# Substitutions at a nanobody interface

The target is a dinitrogenase iron-molybdenum cofactor biosynthesis domain-containing protein from Desulfosarcina.

Target sequence: MTKIAIPTFRKRVSPVFDTCKHMLVINCKNGSEVGRESIFLDNMTLNERCRIIENLGVTVIICGGISEAFGKILKCVKIELTNGIAGEVEDVLSAYLDGCLDTPKFYMPGFNPNGERK

Starting nanobody, numbered sequentially: QVQLVESGGGSVQAGGSLRLSCAASGSTISDYLNAWFRQAPGKGREGVAVIGKLTYYTDAVKGRFTISQDNAKNTLYLQMNSLKPEDTAMYYCAARELGFRGGNPFDPESYDYWGQGTQVTVSS

The predicted pose of the binder on its target:
Amino acid sequence: MTKIAIPTFRKRVSPVFDTCKHMLVINCKNGSEVGRESIFLDNMTLNERCRIIENLGVTVIICGGISEAFGKILKCVKIELTNGIAGEVEDVLSAYLDGCLDTPKFYMPGFNPNGERK
Amino acid sequence: QVQLVESGGGSVQAGGSLRLSCAASGSTISDYLNAWFRQAPGKGREGVAVIGKLTYYTDAVKGRFTISQDNAKNTLYLQMNSLKPEDTAMYYCAARELGFRGGNPFDPESYDYWGQGTQVTVSS
């Protein structure tokens, strides 16, 4: 079972993870979604956000913008982090399940897949 | 054993259209990520379009080419419109099992099965 977290704004991947209010957690088994849960993050610190992510058993994060500080915090809990992603959440999830998330269709403006922005 | 056979190539004037087909056997096409690649003379094999749950295109063909598949016929298609001389190439269909992690889906090294190719020539 793989748990995927996607910070959201309305129906799109949130442009900023550090301060987003909503996060979708998707449960996947054998490459198929088997459930989902919406998590409210408002007024949480970065450490509180990391704790919730860890307690939920999240192993994959797909997000847009993320600070260097928060990225380092998340790396300490051995989460597979993919940042620099933009688009509709349902399309982003479908592309992840296709193994096709690394395509120009989902890059944030200015993202270069060969020379990652930090 | 998965086998892929392309057809529908040929010669056409710039601005014209062609539809490529890739018949699959020994596999169920809907269980795969399926793609079209092309190779122009003197160049490496490059991705064109990919189909899984969604469709994916390179910038060079977006808006002009449409990838599709017919699961009942176990066949992959590439509709090519507004063809340009730079689209001249050998076109290949390719497949990999769904759930492959990592790698660019337009990277030919990420695909397990390949057809023999069909030639597309676009004249001015």

The structures and binding outcomes here are all computed, not measured.

Candidate 1. When you put L33V into the binder, predicted affinity rises. In CDR1, leucine touches target D98 and C100, while valine reaches only D98. Binder R96 and G103 gain hydrogen bonds to the target backbone at D98 and L101 respectively, and binder Y56 meets target K105. The shorter side chain may let neighboring loops settle closer. This becomes the running best.

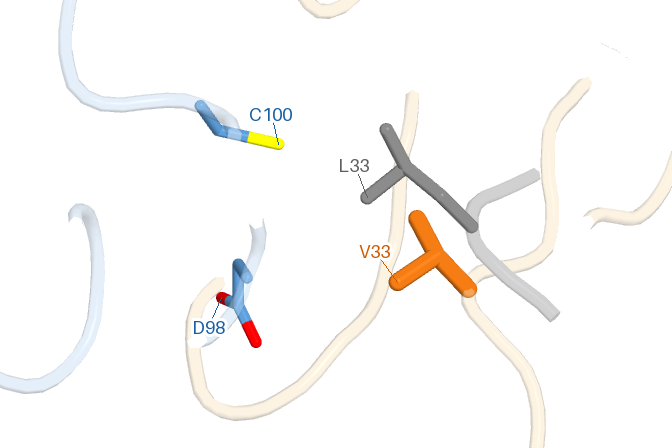
L33V beside target D98 and C100, with the old side chain gray, the new one orange and target residues blue. In every panel, a dashed line is a polar contact in that particular model; some don't hold up in repeat predictions, and the text doesn't count them.

Candidate 2. In this binder, G103N does not appreciably alter predicted binding. The CDR3 glycine pairs its backbone with target L101 and D102, and asparagine keeps only the D102 bond. There seems to be room for a side chain, but the running best stands.

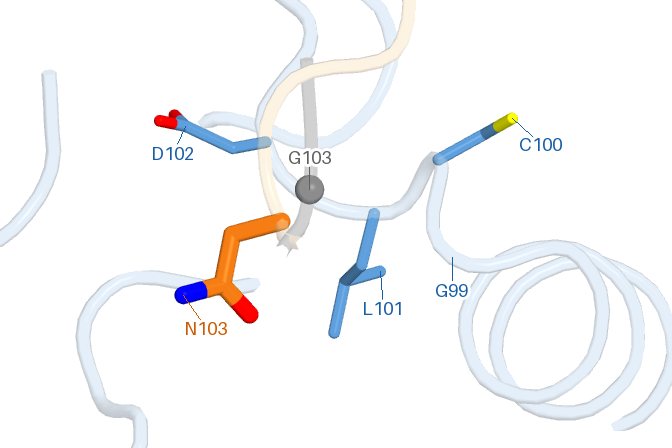
G103N beside target G99, C100, L101 and D102.

Candidate 3. With K53R, the binder is predicted to grip the target about the same. The CDR2 arginine adds a salt bridge to target D98 and a hydrogen bond to the target's G31 backbone. However, binder L54 and Y56 leave target A95, and L54 loses its backbone bond to target D98. Gains and losses may cancel, and lysine stays.

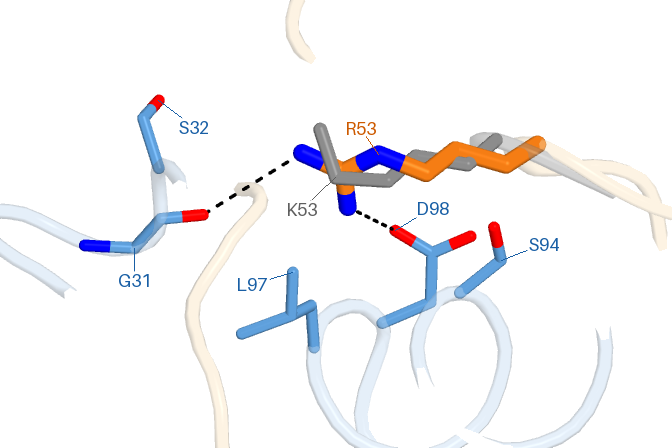
K53R with target G31, S94, L97 and D98.

Candidate 4. When you put in V33L+K53S+L54K+Y56W, predicted affinity falls sharply. Binder K54 forms a salt bridge with target D91, but S53 gives up packing along the target helix at S94, L97 and D98, and binder W56 lacks tyrosine's hydrogen bond to D98. A poorer fit around that aspartate could be responsible, though no substitution is isolated.

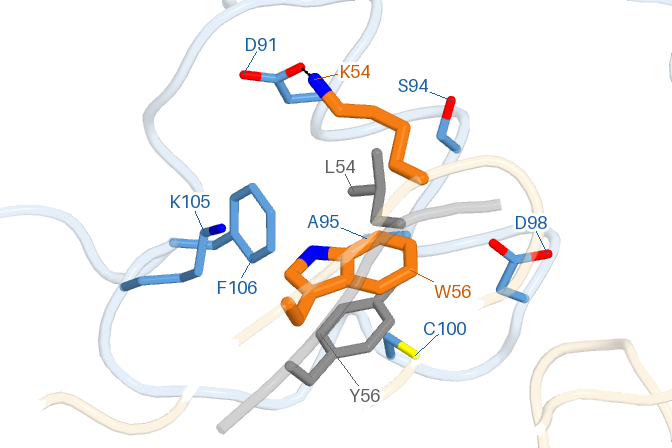
Y56W and L54K near target D91, D98, C100 and K105.

Candidate 5. In this binder, K53R+Y56F+G99T+G103L leaves computed binding about level. Lacking the hydroxyl, binder F56 loses the bond to target D98 and lies against target C100, T103, K105 and F106. Binder R53 bridges to D98, and binder L103 adds a backbone bond with target G99, perhaps offsetting backbone bonds lost in CDR2. The running best still carries only L33V.

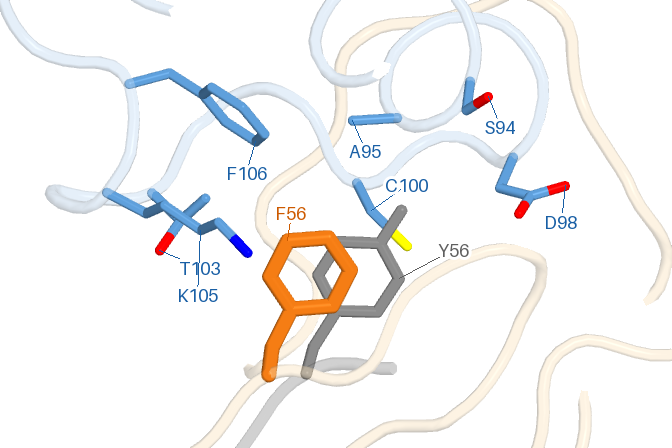
Y56F among target D98, C100, T103, K105 and F106.

Candidate 6. With L54R+Y56M+F100Y+G103P, the modelled grip is far worse. The binder cannot be placed reliably, so its new contacts are unknown. Proline removes the amide hydrogen at a position that paired with the target's L101 and D102 backbone, and methionine lacks the hydroxyl that suited target D98. Either could contribute.

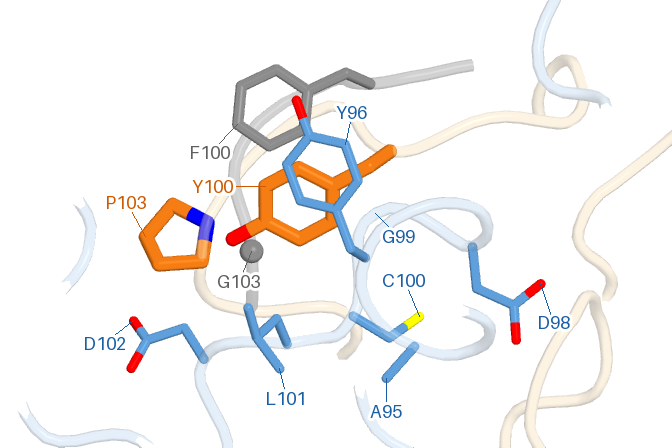
F100Y and G103P laid onto the earlier design's pose, near target Y96, L101 and D102.

Candidate 7. When you put L98R+G99T+R101G+G103F into CDR3, predicted affinity rises. Binder R98 forms a salt bridge with target D98, which leucine only grazed. Binder T99 and G101 gain backbone bonds with target G99 and Y96 respectively, while binder F103 covers target G99 and preserves the pairing with L101 and D102. CDR2 loses contact with target A95, but the closer backbone match seems to outweigh that. All four substitutions enter the running best, sharing the credit.

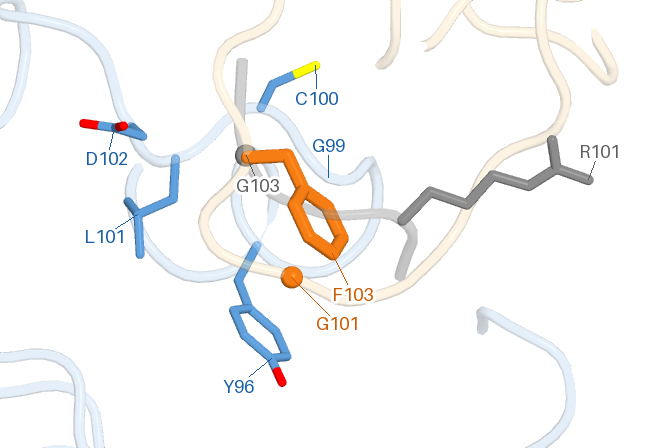
G103F and R101G with target Y96, G99, L101 and D102.

Candidate 8. In this binder, V33L+K53R+G101D+F103V greatly reduces predicted binding. Binder D101 loses the backbone bond to target Y96, V103 loses those to target L101 and D102, and binder R96 releases the target backbone too. CDR2 gains bonds to target D98, but these apparently cannot replace a well-seated CDR3.

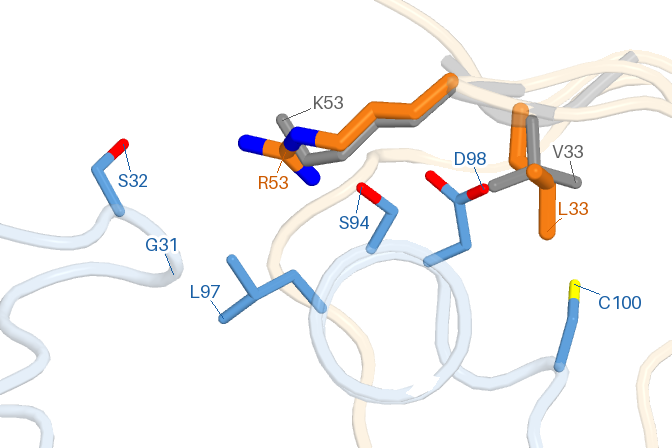
K53R and V33L beside target S94, L97, D98 and C100.

Candidate 9. With L54P+F100I+F103A+N104Q, the expected grip is much worse, and no dependable complex emerges. In the running best, binder F100 rests against target T2, C28, G31, Y96 and L97, and binder L54 against the helix at D91 and S94. Removing both CDR3 rings may cost packing, and proline may distort CDR2.

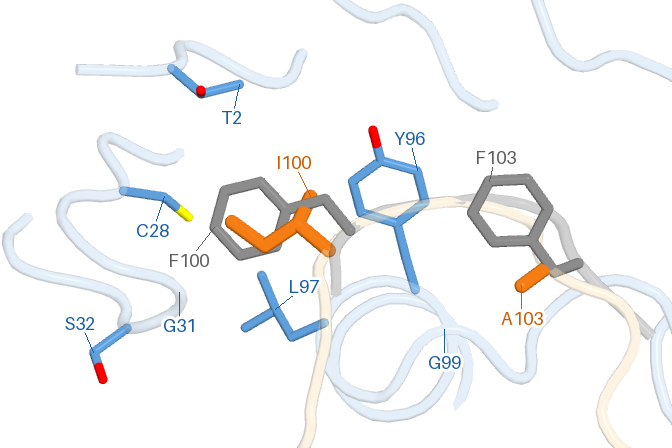
F100I and F103A near target T2, C28, Y96, L97 and G99.

Candidate 10. When you put in R96P+T99I+G102R+F106I, computed affinity falls steeply, and the binding geometry is unresolved. Binder R96 had donated hydrogen bonds to the target backbone at D98 and G99, which proline cannot do. That is a plausible cause, although the other substitutions cannot be cleared.

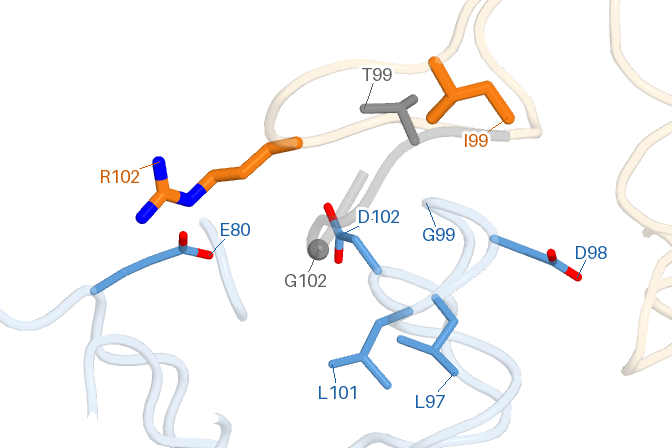
T99I and G102R laid onto the earlier design's pose, near target E80, G99, L101 and D102.

Candidate 11. In this binder, T55S+F100A+G102A+F103P reduces predicted binding. Binder A100 still touches target Y96 and L97 but falls short of T2, C28 and G31. Binder P103 stays on target G99 without the former backbone pairing, and binder S55 loses the bond to target K105. New packing between binder A102 and target L101 seems too little compensation.

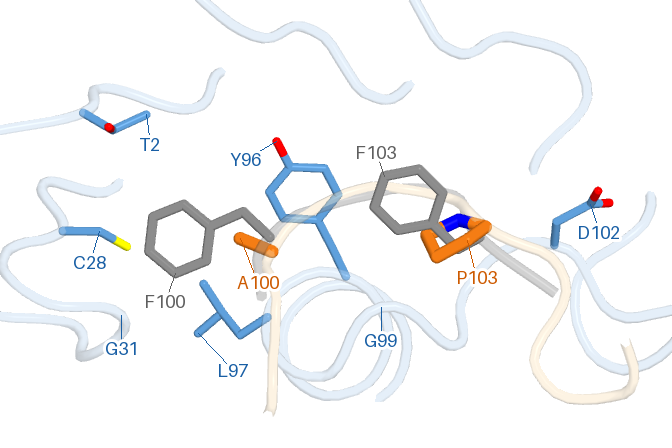
F100A and F103P with target T2, C28, G31, Y96 and G99.

Candidate 12. With F100H+P105K, the binder is predicted to grip far worse, and its placement is uncertain. Histidine brings a smaller, more polar ring to the patch around target Y96 and L97. Lysine replaces a rigid proline that sat against target C100 and T103. Either might weaken largely nonpolar packing.

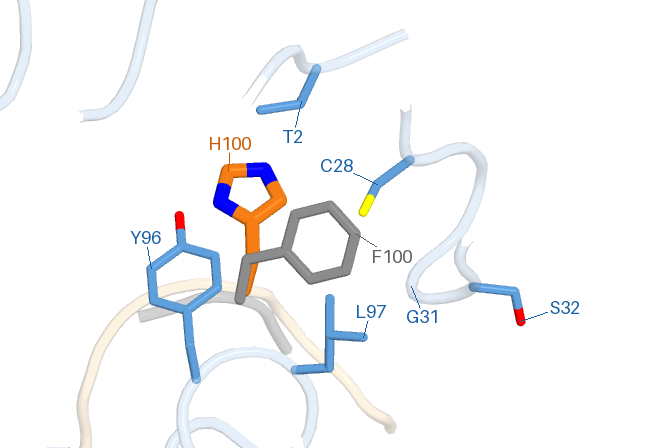
F100H beside target T2, C28, G31, Y96 and L97.

Candidate 13. When you put in V33T+G52N+K53R+R98F, predicted affinity drops heavily, with no trustworthy structure to inspect. All four binder positions bordered target D98, and phenylalanine cannot supply R98's salt bridge. K53R alone was neutral in an earlier background, so suspicion leans toward the others or the combination.

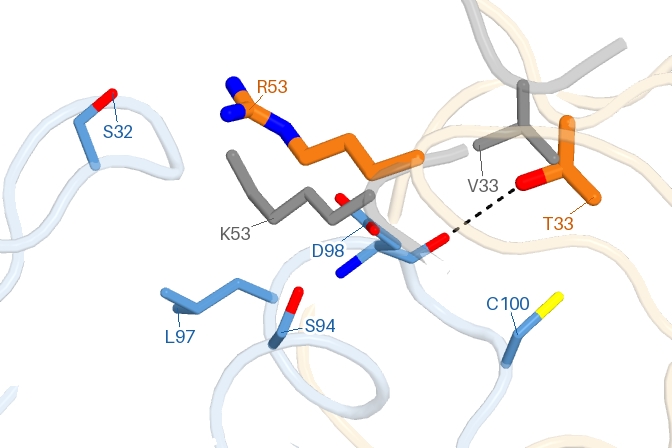
K53R and V33T near target S94, L97, D98 and C100.

Candidate 14. In this binder, Y56H+R96K+R98Y+T99G strongly reduces modelled binding. It replaces both arginines that engaged target D98 and shrinks the ring lying on target C100, T103 and K105. Those losses may explain the result, but the predicted complex is too uncertain to show it.

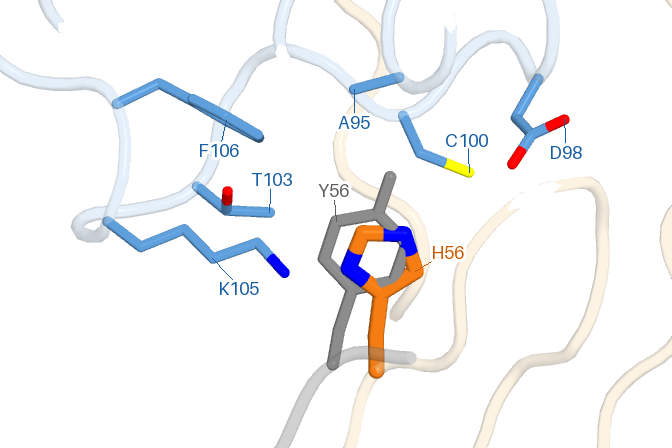
Y56H among target D98, C100, T103 and K105.

Candidate 15. With F100P+G102P, the binder is predicted to grip the target better. Binder P100 keeps target G31, Y96 and L97 while giving up T2 and C28. Binder P102 reaches T82 on a target strand, whereas glycine made only glancing contacts. The prolines may stiffen CDR3 in a suitable shape around binder G101, and both join the running best.

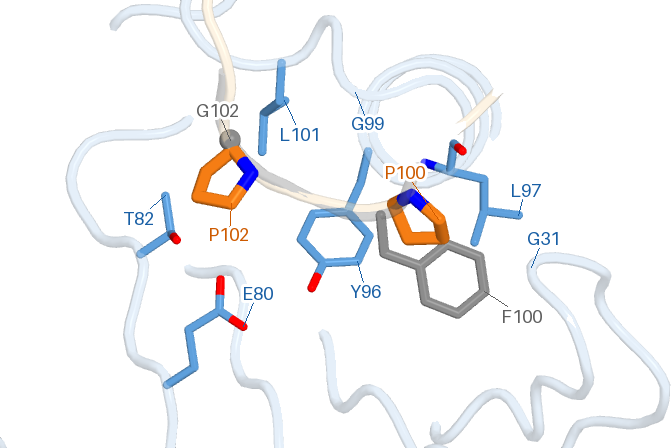
F100P and G102P with target G31, T82, Y96 and L97.

Candidate 16. When you put in P100Y+G101D+P102R+F103I, expected affinity falls a long way. Binder Y100 and R102 actually touch more of the target, bonding to its backbone at G31 and N83 respectively. However, binder D101 sits near the like-charged target E80, and binder I103 loses the bond to target L101. Repulsion and lost proline rigidity may outweigh the added contact.

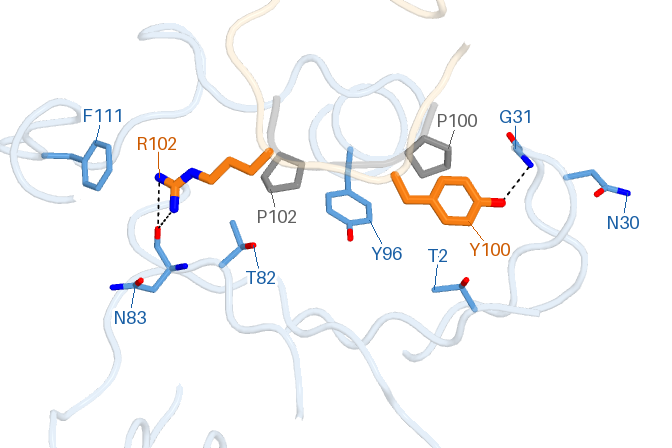
P100Y and P102R near target G31, T82, N83, Y96 and F111.

Candidate 17. In this binder, L54F+R98K+P102K+P105T sharply reduces predicted binding. Binder F54 meets the same helix residues as leucine, but K98 loses the salt bridge to target D98 despite keeping its charge. Binder K102 bonds to the target backbone at L81, and T105 at C100 and D102, while backbone bonds to target K105 and L101 disappear. The missing bridge and prolines may matter more than the new bonds.

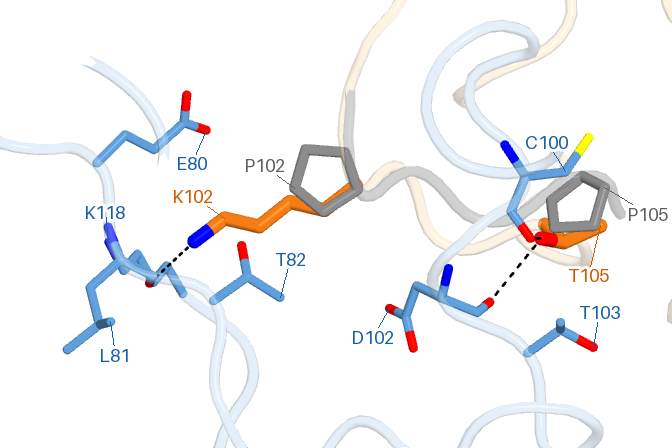
P102K and P105T with target L81, T82, C100 and D102.

The best design overall is candidate 15, which carries L33V+L98R+G99T+F100P+R101G+G102P+G103F. It is predicted to bind far better than the starting nanobody, through a confidently modelled interface.

Final sequence: QVQLVESGGGSVQAGGSLRLSCAASGSTISDYVNAWFRQAPGKGREGVAVIGKLTYYTDAVKGRFTISQDNAKNTLYLQMNSLKPEDTAMYYCAARERTPGPFNPFDPESYDYWGQGTQVTVSS

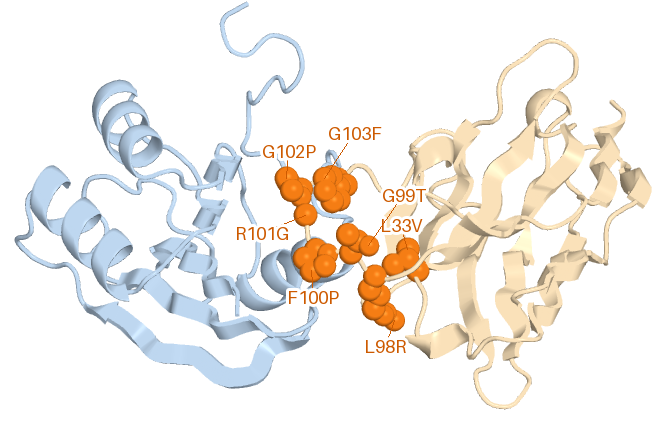
The final complex, with the target pale blue, the binder pale orange and side chains that differ from the start as orange spheres.

The predictions favor a binder that surrounds target D98, at the end of its helix, and follows the loop beyond. On the binder, that means a compact valine at 33, lysine or arginine at 53, an arginine at 96 for the target backbone, and another at 98 for the salt bridge. Binder L54 covers the helix, while T55, an aromatic Y56 and P105 meet the target loop between C100 and K105.

In CDR3, they favor backbone pairing and shape over bulk: binder T99, G101 and F103 bond to the target main chain, with prolines at 100 and 102 providing packing. They argue against aspartate at binder 101, proline at 54, 96 or 103, and replacing R96, R98 or P105. Each of those warnings comes from grouped substitutions, so the blame on any single one remains an inference.